The target is an ABC transporter permease from Alphaproteobacteria, possibly a single domain of it.

Target sequence: MTRSIYKVDPEQDFAFAVEFMEKPVGHHSAGLQRLLNLFRGEPLEGKYVLVCVKPHREWRLARLTGVRGKPVELVGDIRFTDLETAERAVFRLRWKEHTGQDLAIQ

Starting antibody Fv, with VH and VL each numbered sequentially: VH: QVQLVQSGAEVKKPGASVKVSCKASGYTFALHLIHWVRQAPGQGLEWMGYIYPIFDITKYNEKFKGKATMTSDTSASTAYMELSSLRSDDTAVYYCARLAMGPGDDDYWGQGTTVTVSS VL: DIVMTQSPSTLSASVGDRVTITCKASQSVDTDLAWYQQKPGKAPKLLISDASSLASGVPSRFSGSGSGTEFTLTISSLQPDDFATYFCQQLNYLPFTFGQGTKLEIK

The predicted pose of the binder on its target:
Amino acid sequence: MTRSIYKVDPEQDFAFAVEFMEKPVGHHSAGLQRLLNLFRGEPLEGKYVLVCVKPHREWRLARLTGVRGKPVELVGDIRFTDLETAERAVFRLRWKEHTGQDLAIQ
Amino acid sequence: QVQLVQSGAEVKKPGASVKVSCKASGYTFALHLIHWVRQAPGQGLEWMGYIYPIFDITKYNEKFKGKATMTSDTSASTAYMELSSLRSDDTAVYYCARLAMGPGDDDYWGQGTTVTVSS
Amino acid sequence: DIVMTQSPSTLSASVGDRVTITCKASQSVDTDLAWYQQKPGKAPKLLISDASSLASGVPSRFSGSGSGTEFTLTISSLQPDDFATYFCQQLNYLPFTFGQGTKLEIK
Repeated sequence: MTRSIYKVDPEQDFAFAVEFMEKPVGHHSAGLQRLLNLFRGEPLEGKYVLVCVKPHREWRLARLTGVRGKPVELVGDIRFTDLETAERAVFRLRWKEHTGQDLAIQ
Repeated sequence: QVQLVQSGAEVKKPGASVKVSCKASGYTFALHLIHWVRQAPGQGLEWMGYIYPIFDITKYNEKFKGKATMTSDTSASTAYMELSSLRSDDTAVYYCARLAMGPGDDDYWGQGTTVTVSS
Repeated sequence: DIVMTQSPSTLSASVGDRVTITCKASQSVDTDLAWYQQKPGKAPKLLISDASSLASGVPSRFSGSGSGTEFTLTISSLQPDDFATYFCQQLNYLPFTFGQGTKLEIK
């Protein structure tokens, strides 16, 4: 499990989640960057990642396995053709993993 | 062109309520935070809270809990803030705004609604 | 609550002057700090987001710097349109508090 000193607070961090959904790619506030850095510091085993299936055109959701020779395990069957949509999907999953709650953002 | 247009000035007696409206246009209303900020005469700005309209998710500055109630009507692209049990020290200009959270973002402010509470 | 303290409270200056306004946070707000200009009877107008990012349409004579607890708004060559009240706001931790304001007056 994570050893992060800072934990995601679904009340405190909600405005940063809204910021992310508005602009998933690009420059982010320091508060959102702190949240994203926390997500990025998760243990490799089970960490959500995007796998580029077609360069610049198609991504799939996966989890890192932590097992040599089997680096990723695909999650679901959705194919993302838009990077921002893919990033929003990953953020929602990480949010749920950290808070136990679905992100109530459309 | 993002635009926030607020309801007109109000004069109220102590103990009454007032409901300020903030009508949005030029963007997808339901998917952006609307913040409320007050400014008493000759005073600085105070952040009151925000609403995320699609689900009426609110966060209040503790100072204004029990005084302010933030709601929205997504079909009308309008946010509301109701002030209850008005006192003379609630006299202020009240703004709605979309605030810039990250670099490169723009903010958008309503023109302000003056609420005057006098006996 | 994070207390945002601006200094000076009032600043008198002449057209062409370089002016500096500071904002100090009672705890770190990283770079989640905005600067606003407000003229009498008008809504605030964003000048700087994220401590140093110039907002759309804001003249380049405005600049912001700082991180953590201490932030600076600088006007490199004061123009007549710049006489106004200036506010900082932190957007790092709820509630998103403003500084008390700095009134910039013509000397």

All structures and binding effects described here are computed predictions, not laboratory measurements.

## Design 1

Within the binder, the VH F55I/VL F96I change greatly decreases predicted affinity. VH F55 originally rests against target A104 and I105, and VL F96 against target A15. With both rings gone, the model cannot place the binder reliably, perhaps because isoleucine covers these nonpolar spots poorly. The starting design stays.

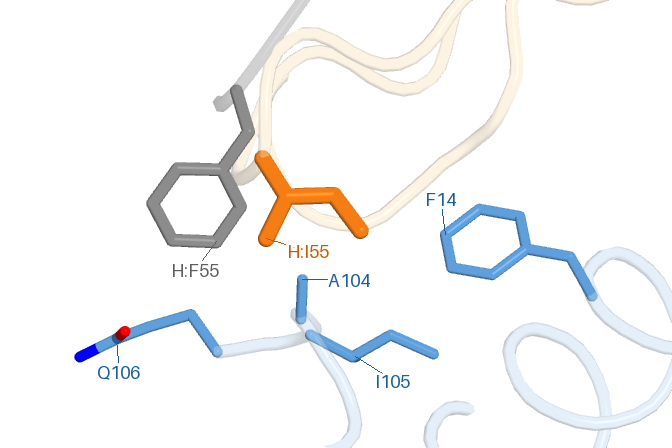
VH F55I overlaid on the earlier pose, with the old side chain gray, the new one orange, and target F14, A104, I105 and Q106 blue. The close-ups each come from a single predicted structure, whose polar contacts are dashed; the text follows the consensus of the predictions, so the two can differ.

## Design 2

The binder with VH I54E/VL D30L should bind more avidly than the starting design. VL L30 trades a salt bridge to target R34 for packing against A30 and R34, while VH E54 keeps the contact with target Q106. Leucine may suit the alanine methyl and the arginine's hydrocarbon stem. Elsewhere, VH L31 eases off target Q106 and VH P103 loses its backbone hydrogen bond to target K23. Both replacements carry forward.

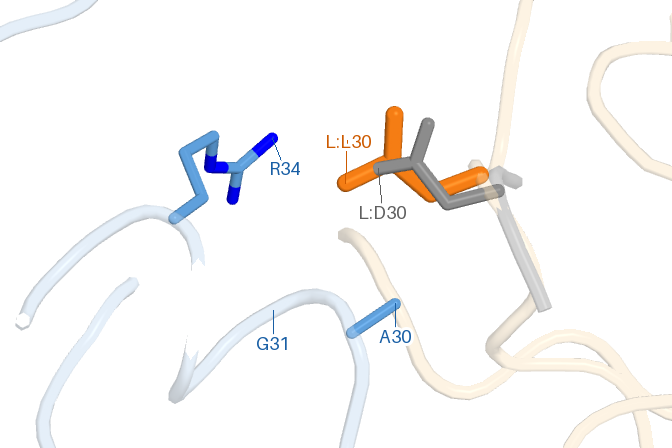
VL D30L beside target A30, G31 and R34.

## Design 3

In the model, the VL L30G/Y93R variant seems to bind far less strongly than the best design so far. No dependable pose emerges. Glycine removes the side chain that meets target A30 and R34, and arginine replaces the ring against target Q12, so either could be responsible.

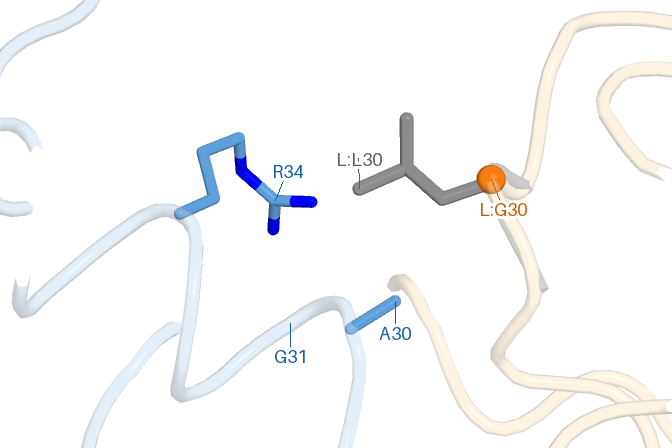
VL L30G beside target A30, G31 and R34.

## Design 4

Introduce VL D32L/Y93S and the prediction is little shift in binding. VL D32's hydrogen bonds to the target backbone at A30 and G31 give way to leucine packing there and against F16, while VL S93 only grazes target Q12. VL N92 gains a hydrogen bond to target R34 and VH L31 regains target Q106, but VH Y50 loses target A15. Gains and losses may cancel, and neither replacement is kept.

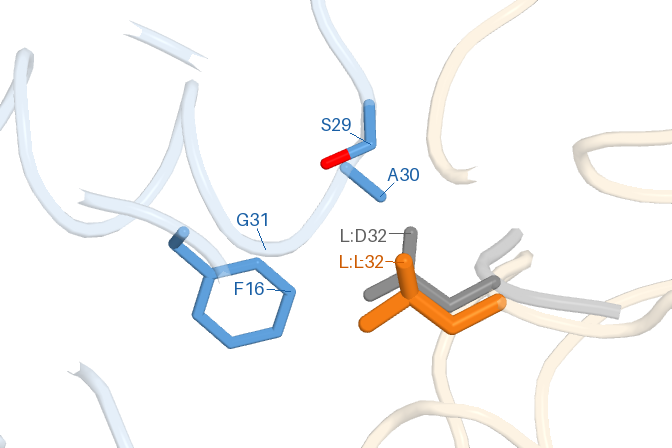
VL D32L with target F16, S29, A30 and G31.

## Design 5

Computed against the best design so far, VH E54D/VL D32E is strongly negative for binding. Both replacements preserve charge, yet the binder finds no convincing placement. Length may matter: a shorter VH residue 54 could miss target Q106, and a longer VL residue 32 could misalign the hydrogen bonds to target A30 and G31.

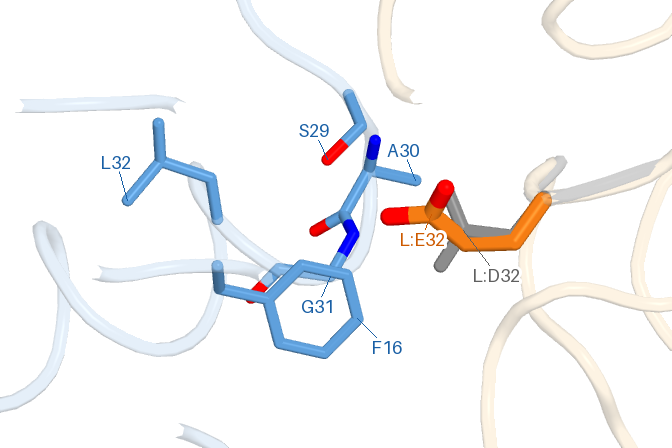
VL D32E overlaid on the earlier pose, near target F16, A30 and G31.

## Design 6

With VH L31Y/VL L30D, the binder is expected to bind much less tightly. VH Y31 reaches target Q106, which leucine only brushes, and VL D30 restores the salt bridge to target R34 while touching A30. However, VH E54 loses target Q106, and VH D105 loses its salt bridge to target K23. Restoring one charge pair does not guarantee a better interface.

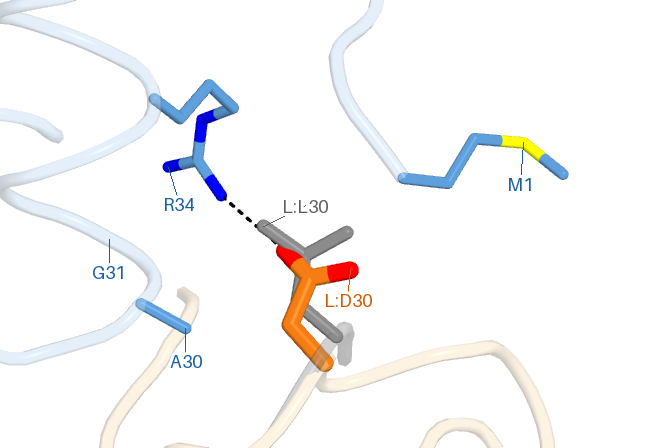
VL L30D with target A30, G31 and R34.

## Design 7

The VH L33E/VL L94K change sharply decreases the binder's predicted affinity. VH L33 normally lies against target A15 and V18, while VL L94 contacts target Q12 and hydrogen-bonds to it through the backbone. The variant has no reliable pose, plausibly because burying charges in place of these leucines is costly.

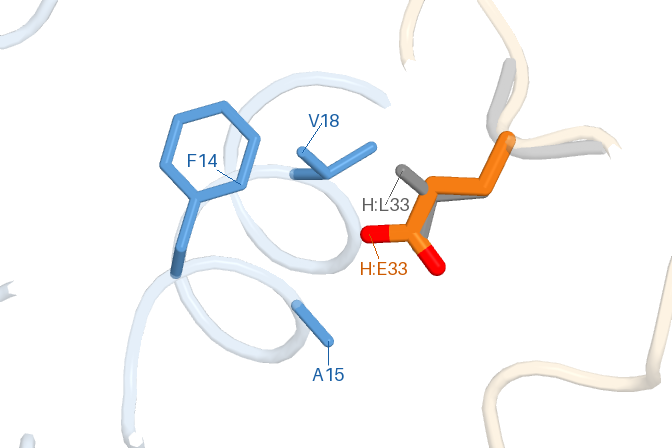
VH L33E overlaid on the earlier pose, near target F14, A15 and V18.

## Design 8

The binder with VH E54I/VL Y93F should bind about as avidly as the best design so far. VH residue 54 still meets target Q106, and VL residue 93 still meets target Q12. Neither the glutamate's charge nor the tyrosine's hydroxyl appears essential, which hints that VL L30 supplies the gain in design 2. The pair is not adopted.

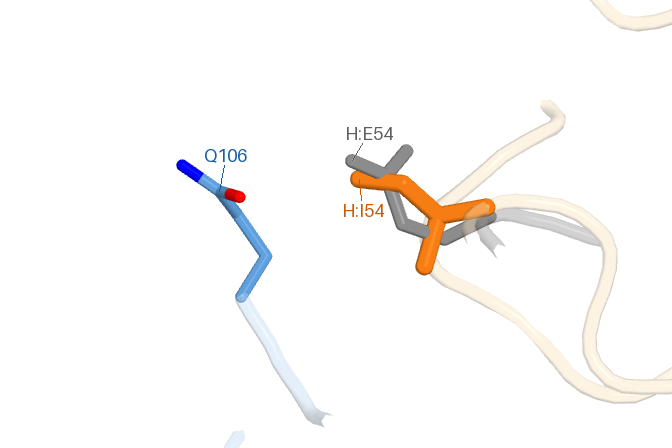
VH E54I next to target Q106.

## Design 9

The modelled VH L31Y/E54Q variant seems to bind about as strongly as the best design so far. It sits differently, however. Both positions leave the vicinity of target Q106: VH Y31 makes a backbone-to-backbone hydrogen bond with target D77, and VH Q54 skims target L93. This says little about the original site, and the replacements are dropped.

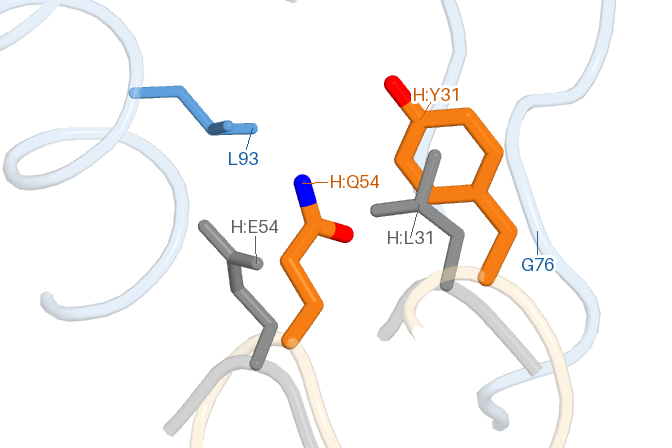
VH L31Y/E54Q near target G76 and L93, with the old binder overlaid on the new pose.

## Design 10

Introduce VH L31Y/H32R and you get a predicted improvement in binding. VH R32 turns histidine's hydrogen bond with target E22 into a salt bridge, and VH Y31 makes fuller contact with target Q106 than leucine does. A long cation suits the glutamate, and together these gains may outweigh the lost salt bridge between VH D105 and target K23. Both replacements carry forward.

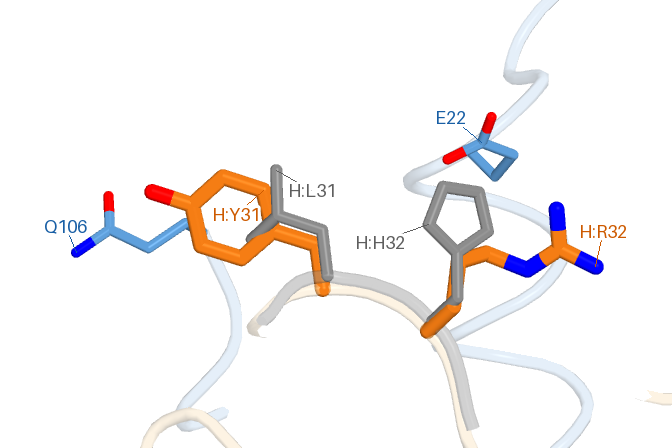
VH L31Y/H32R with target E22 and Q106.

## Design 11

For VH F55S/VL Y93D versus the best design so far, the computed outcome is negative for binding. The rings that touch target A104 and Q12 become small polar groups, and the binder moves. VH S55 only just reaches target R92, and VL D93 has no consistent partner. One or both rings may help hold the original pose.

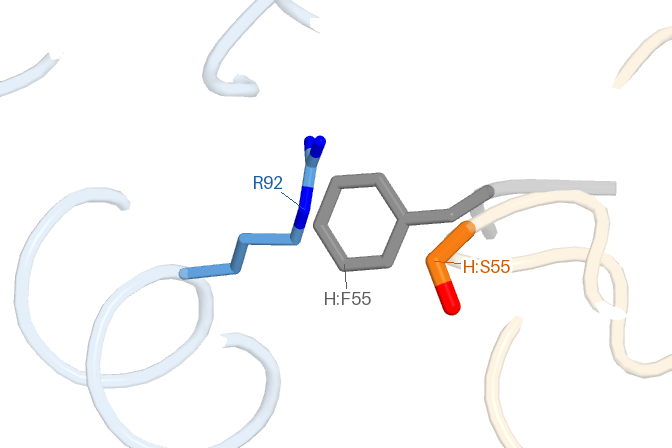
VH F55S near target R92, with the old binder overlaid on the new pose.

## Design 12

With VH Y52K/I57P, the binder is expected to bind far less tightly. VH Y52 spans target F14, V18 and I105, and VH I57 also leans on F14. The variant's placement is uncertain. Lysine probably fits this hydrophobic patch badly, and proline may distort the loop.

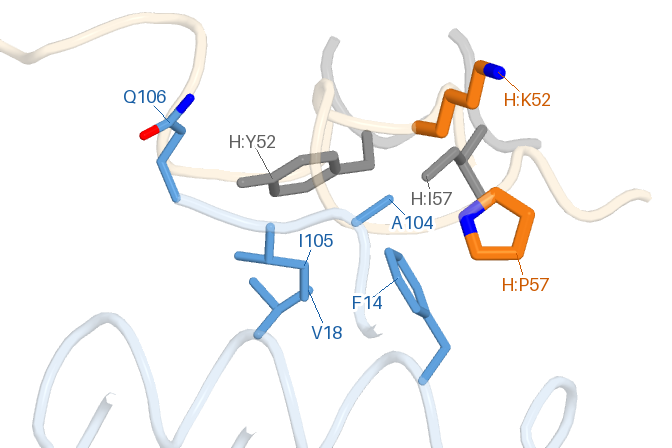
VH Y52K/I57P overlaid on the earlier pose, near target F14, V18 and I105.

## Design 13

Within the binder, VH Y52N/G102L markedly decreases computed affinity. Again no pose is trustworthy. Asparagine is probably too small and polar to cover target F14, V18 and I105 as tyrosine does, and leucine may crowd the spot where VH G102 lightly touches target E19 and S29.

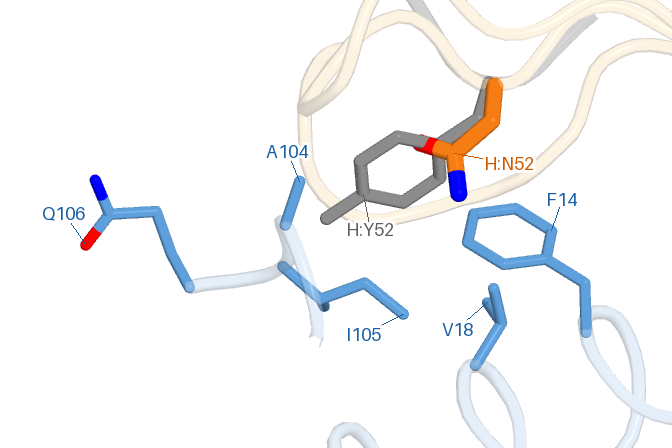
VH Y52N overlaid on the earlier pose, near target F14, V18 and I105.

## Design 14

The binder with VH P103L/VL L94Y should bind much less avidly than the best design so far. The pose changes: VH residue 103 leaves target H27 and H28 for L74 and D77, and VL residue 94 loses target Q12 without finding a lasting substitute. The original fit may depend on proline's rigidity, leucine's smaller size, or both.

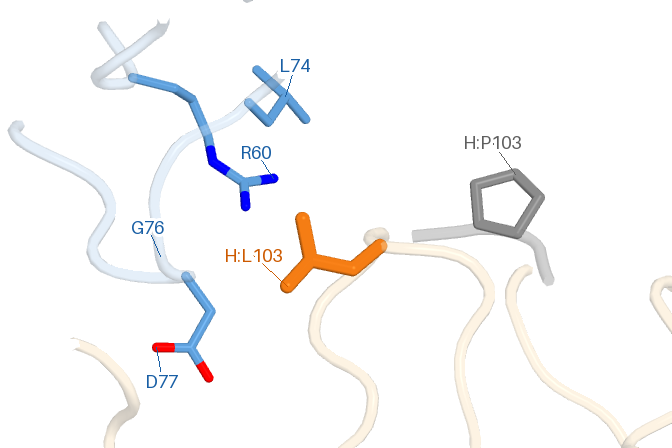
VH P103L near target L74 and D77, with the old binder overlaid on the new pose.

## Design 15

It seems from the prediction that the VL S53Y/Y93R variant binds more strongly than the best design so far. VL S53 has no stable partner, whereas the longer tyrosine lies against target H27 and hydrogen-bonds to it. VL R93 retains the contact with target Q12. The added H27 contact is a plausible cause, though neither replacement is tested alone. Both carry forward.

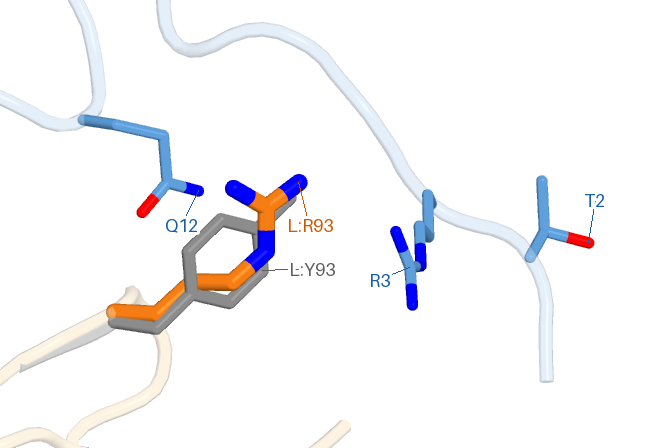
VL Y93R with target T2, R3 and Q12.

## Design 16

Introduce VH R32K/L33K and the result is a steep decline in predicted binding. The model no longer settles on a pose. Lysine keeps the positive charge facing target E22 but shortens its reach, and VH K33 brings a charge to nonpolar target A15 and V18. Together with design 7, this suggests that VH position 33 dislikes either charge.

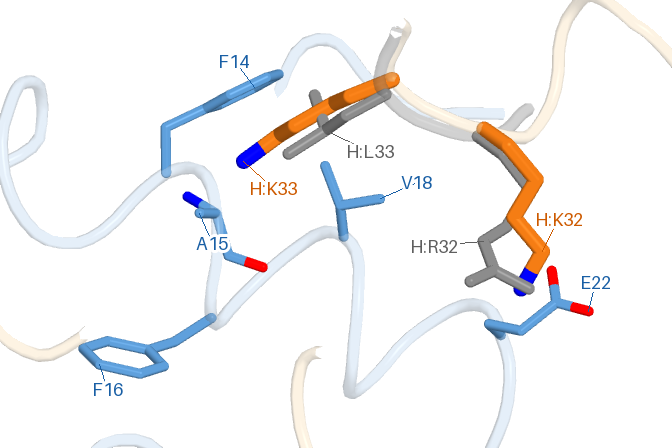
VH R32K/L33K overlaid on the earlier pose, near target A15, V18 and E22.

## Design 17

Computed against the best design so far, VH E54I/F55V is heavily negative for binding. VH I54 still touches target Q106 but loses glutamate's hydrogen bond to its backbone. VH V55 keeps target A104 but, unlike phenylalanine, misses I105. Since design 8 tolerates VH E54I, the missing ring is the likelier cause, although the backgrounds differ.

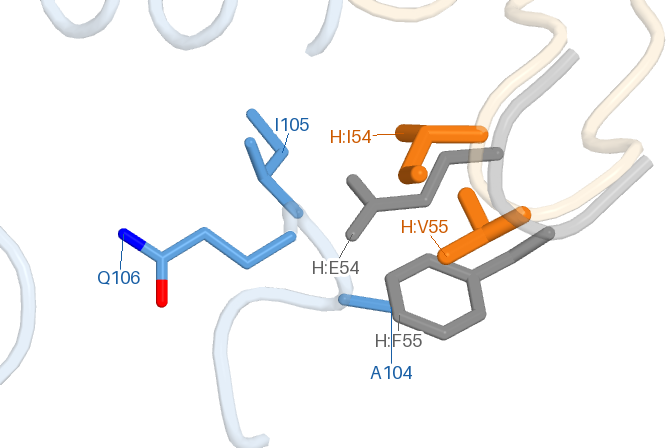
VH E54I/F55V with target A104, I105 and Q106.

## What the predictions favor

Design 15 is the best overall, combining VH L31Y/H32R/I54E with VL D30L/S53Y/Y93R. It is predicted to bind far better than the start, with moderate confidence in its interface.

Final sequence: VH: QVQLVQSGAEVKKPGASVKVSCKASGYTFAYRLIHWVRQAPGQGLEWMGYIYPEFDITKYNEKFKGKATMTSDTSASTAYMELSSLRSDDTAVYYCARLAMGPGDDDYWGQGTTVTVSS VL: DIVMTQSPSTLSASVGDRVTITCKASQSVLTDLAWYQQKPGKAPKLLISDASYLASGVPSRFSGSGSGTEFTLTISSLQPDDFATYFCQQLNRLPFTFGQGTKLEIK

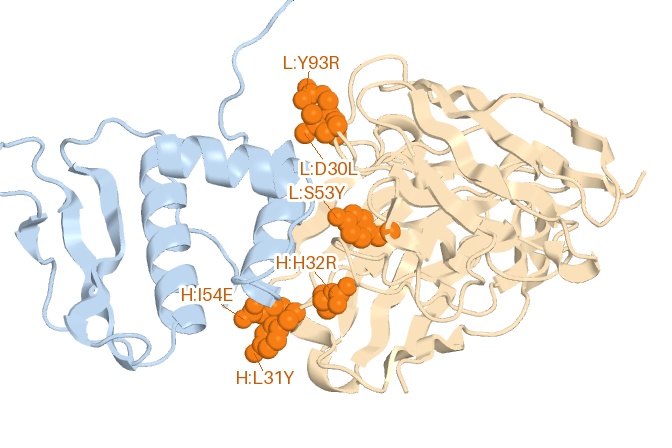
The final complex, with the target pale blue, the binder pale orange and the side chains that differ from the start as orange spheres.

The predictions favor aromatic and aliphatic cover for target F14, A15, V18, A104 and I105, supplied by VH L33, Y50, Y52, F55 and I57 and by VL F96. Around this core, they favor positive side chains facing the target's acids, with VH K59 at E11 and VH R32 at E22, although the latter is a packing contact rather than a salt bridge in the final model.

Along target H27 to R34, the preferred set is a tyrosine at VL 53, proline at VH 103, leucine at VL 30 and a backbone-binding aspartate at VL 32, where leucine also appears tolerable. VL L94 holds target Q12, while VL 93 and VH 54 accept more varied chemistry.

Because all replacements come in pairs, these preferences are inferences. The predictions argue against charge at VH 33, losing the rings at VH 52, VH 55 or VL 96, and replacing VL L30 or L94. They also warn against assuming that a replacement is harmless because it keeps the same charge.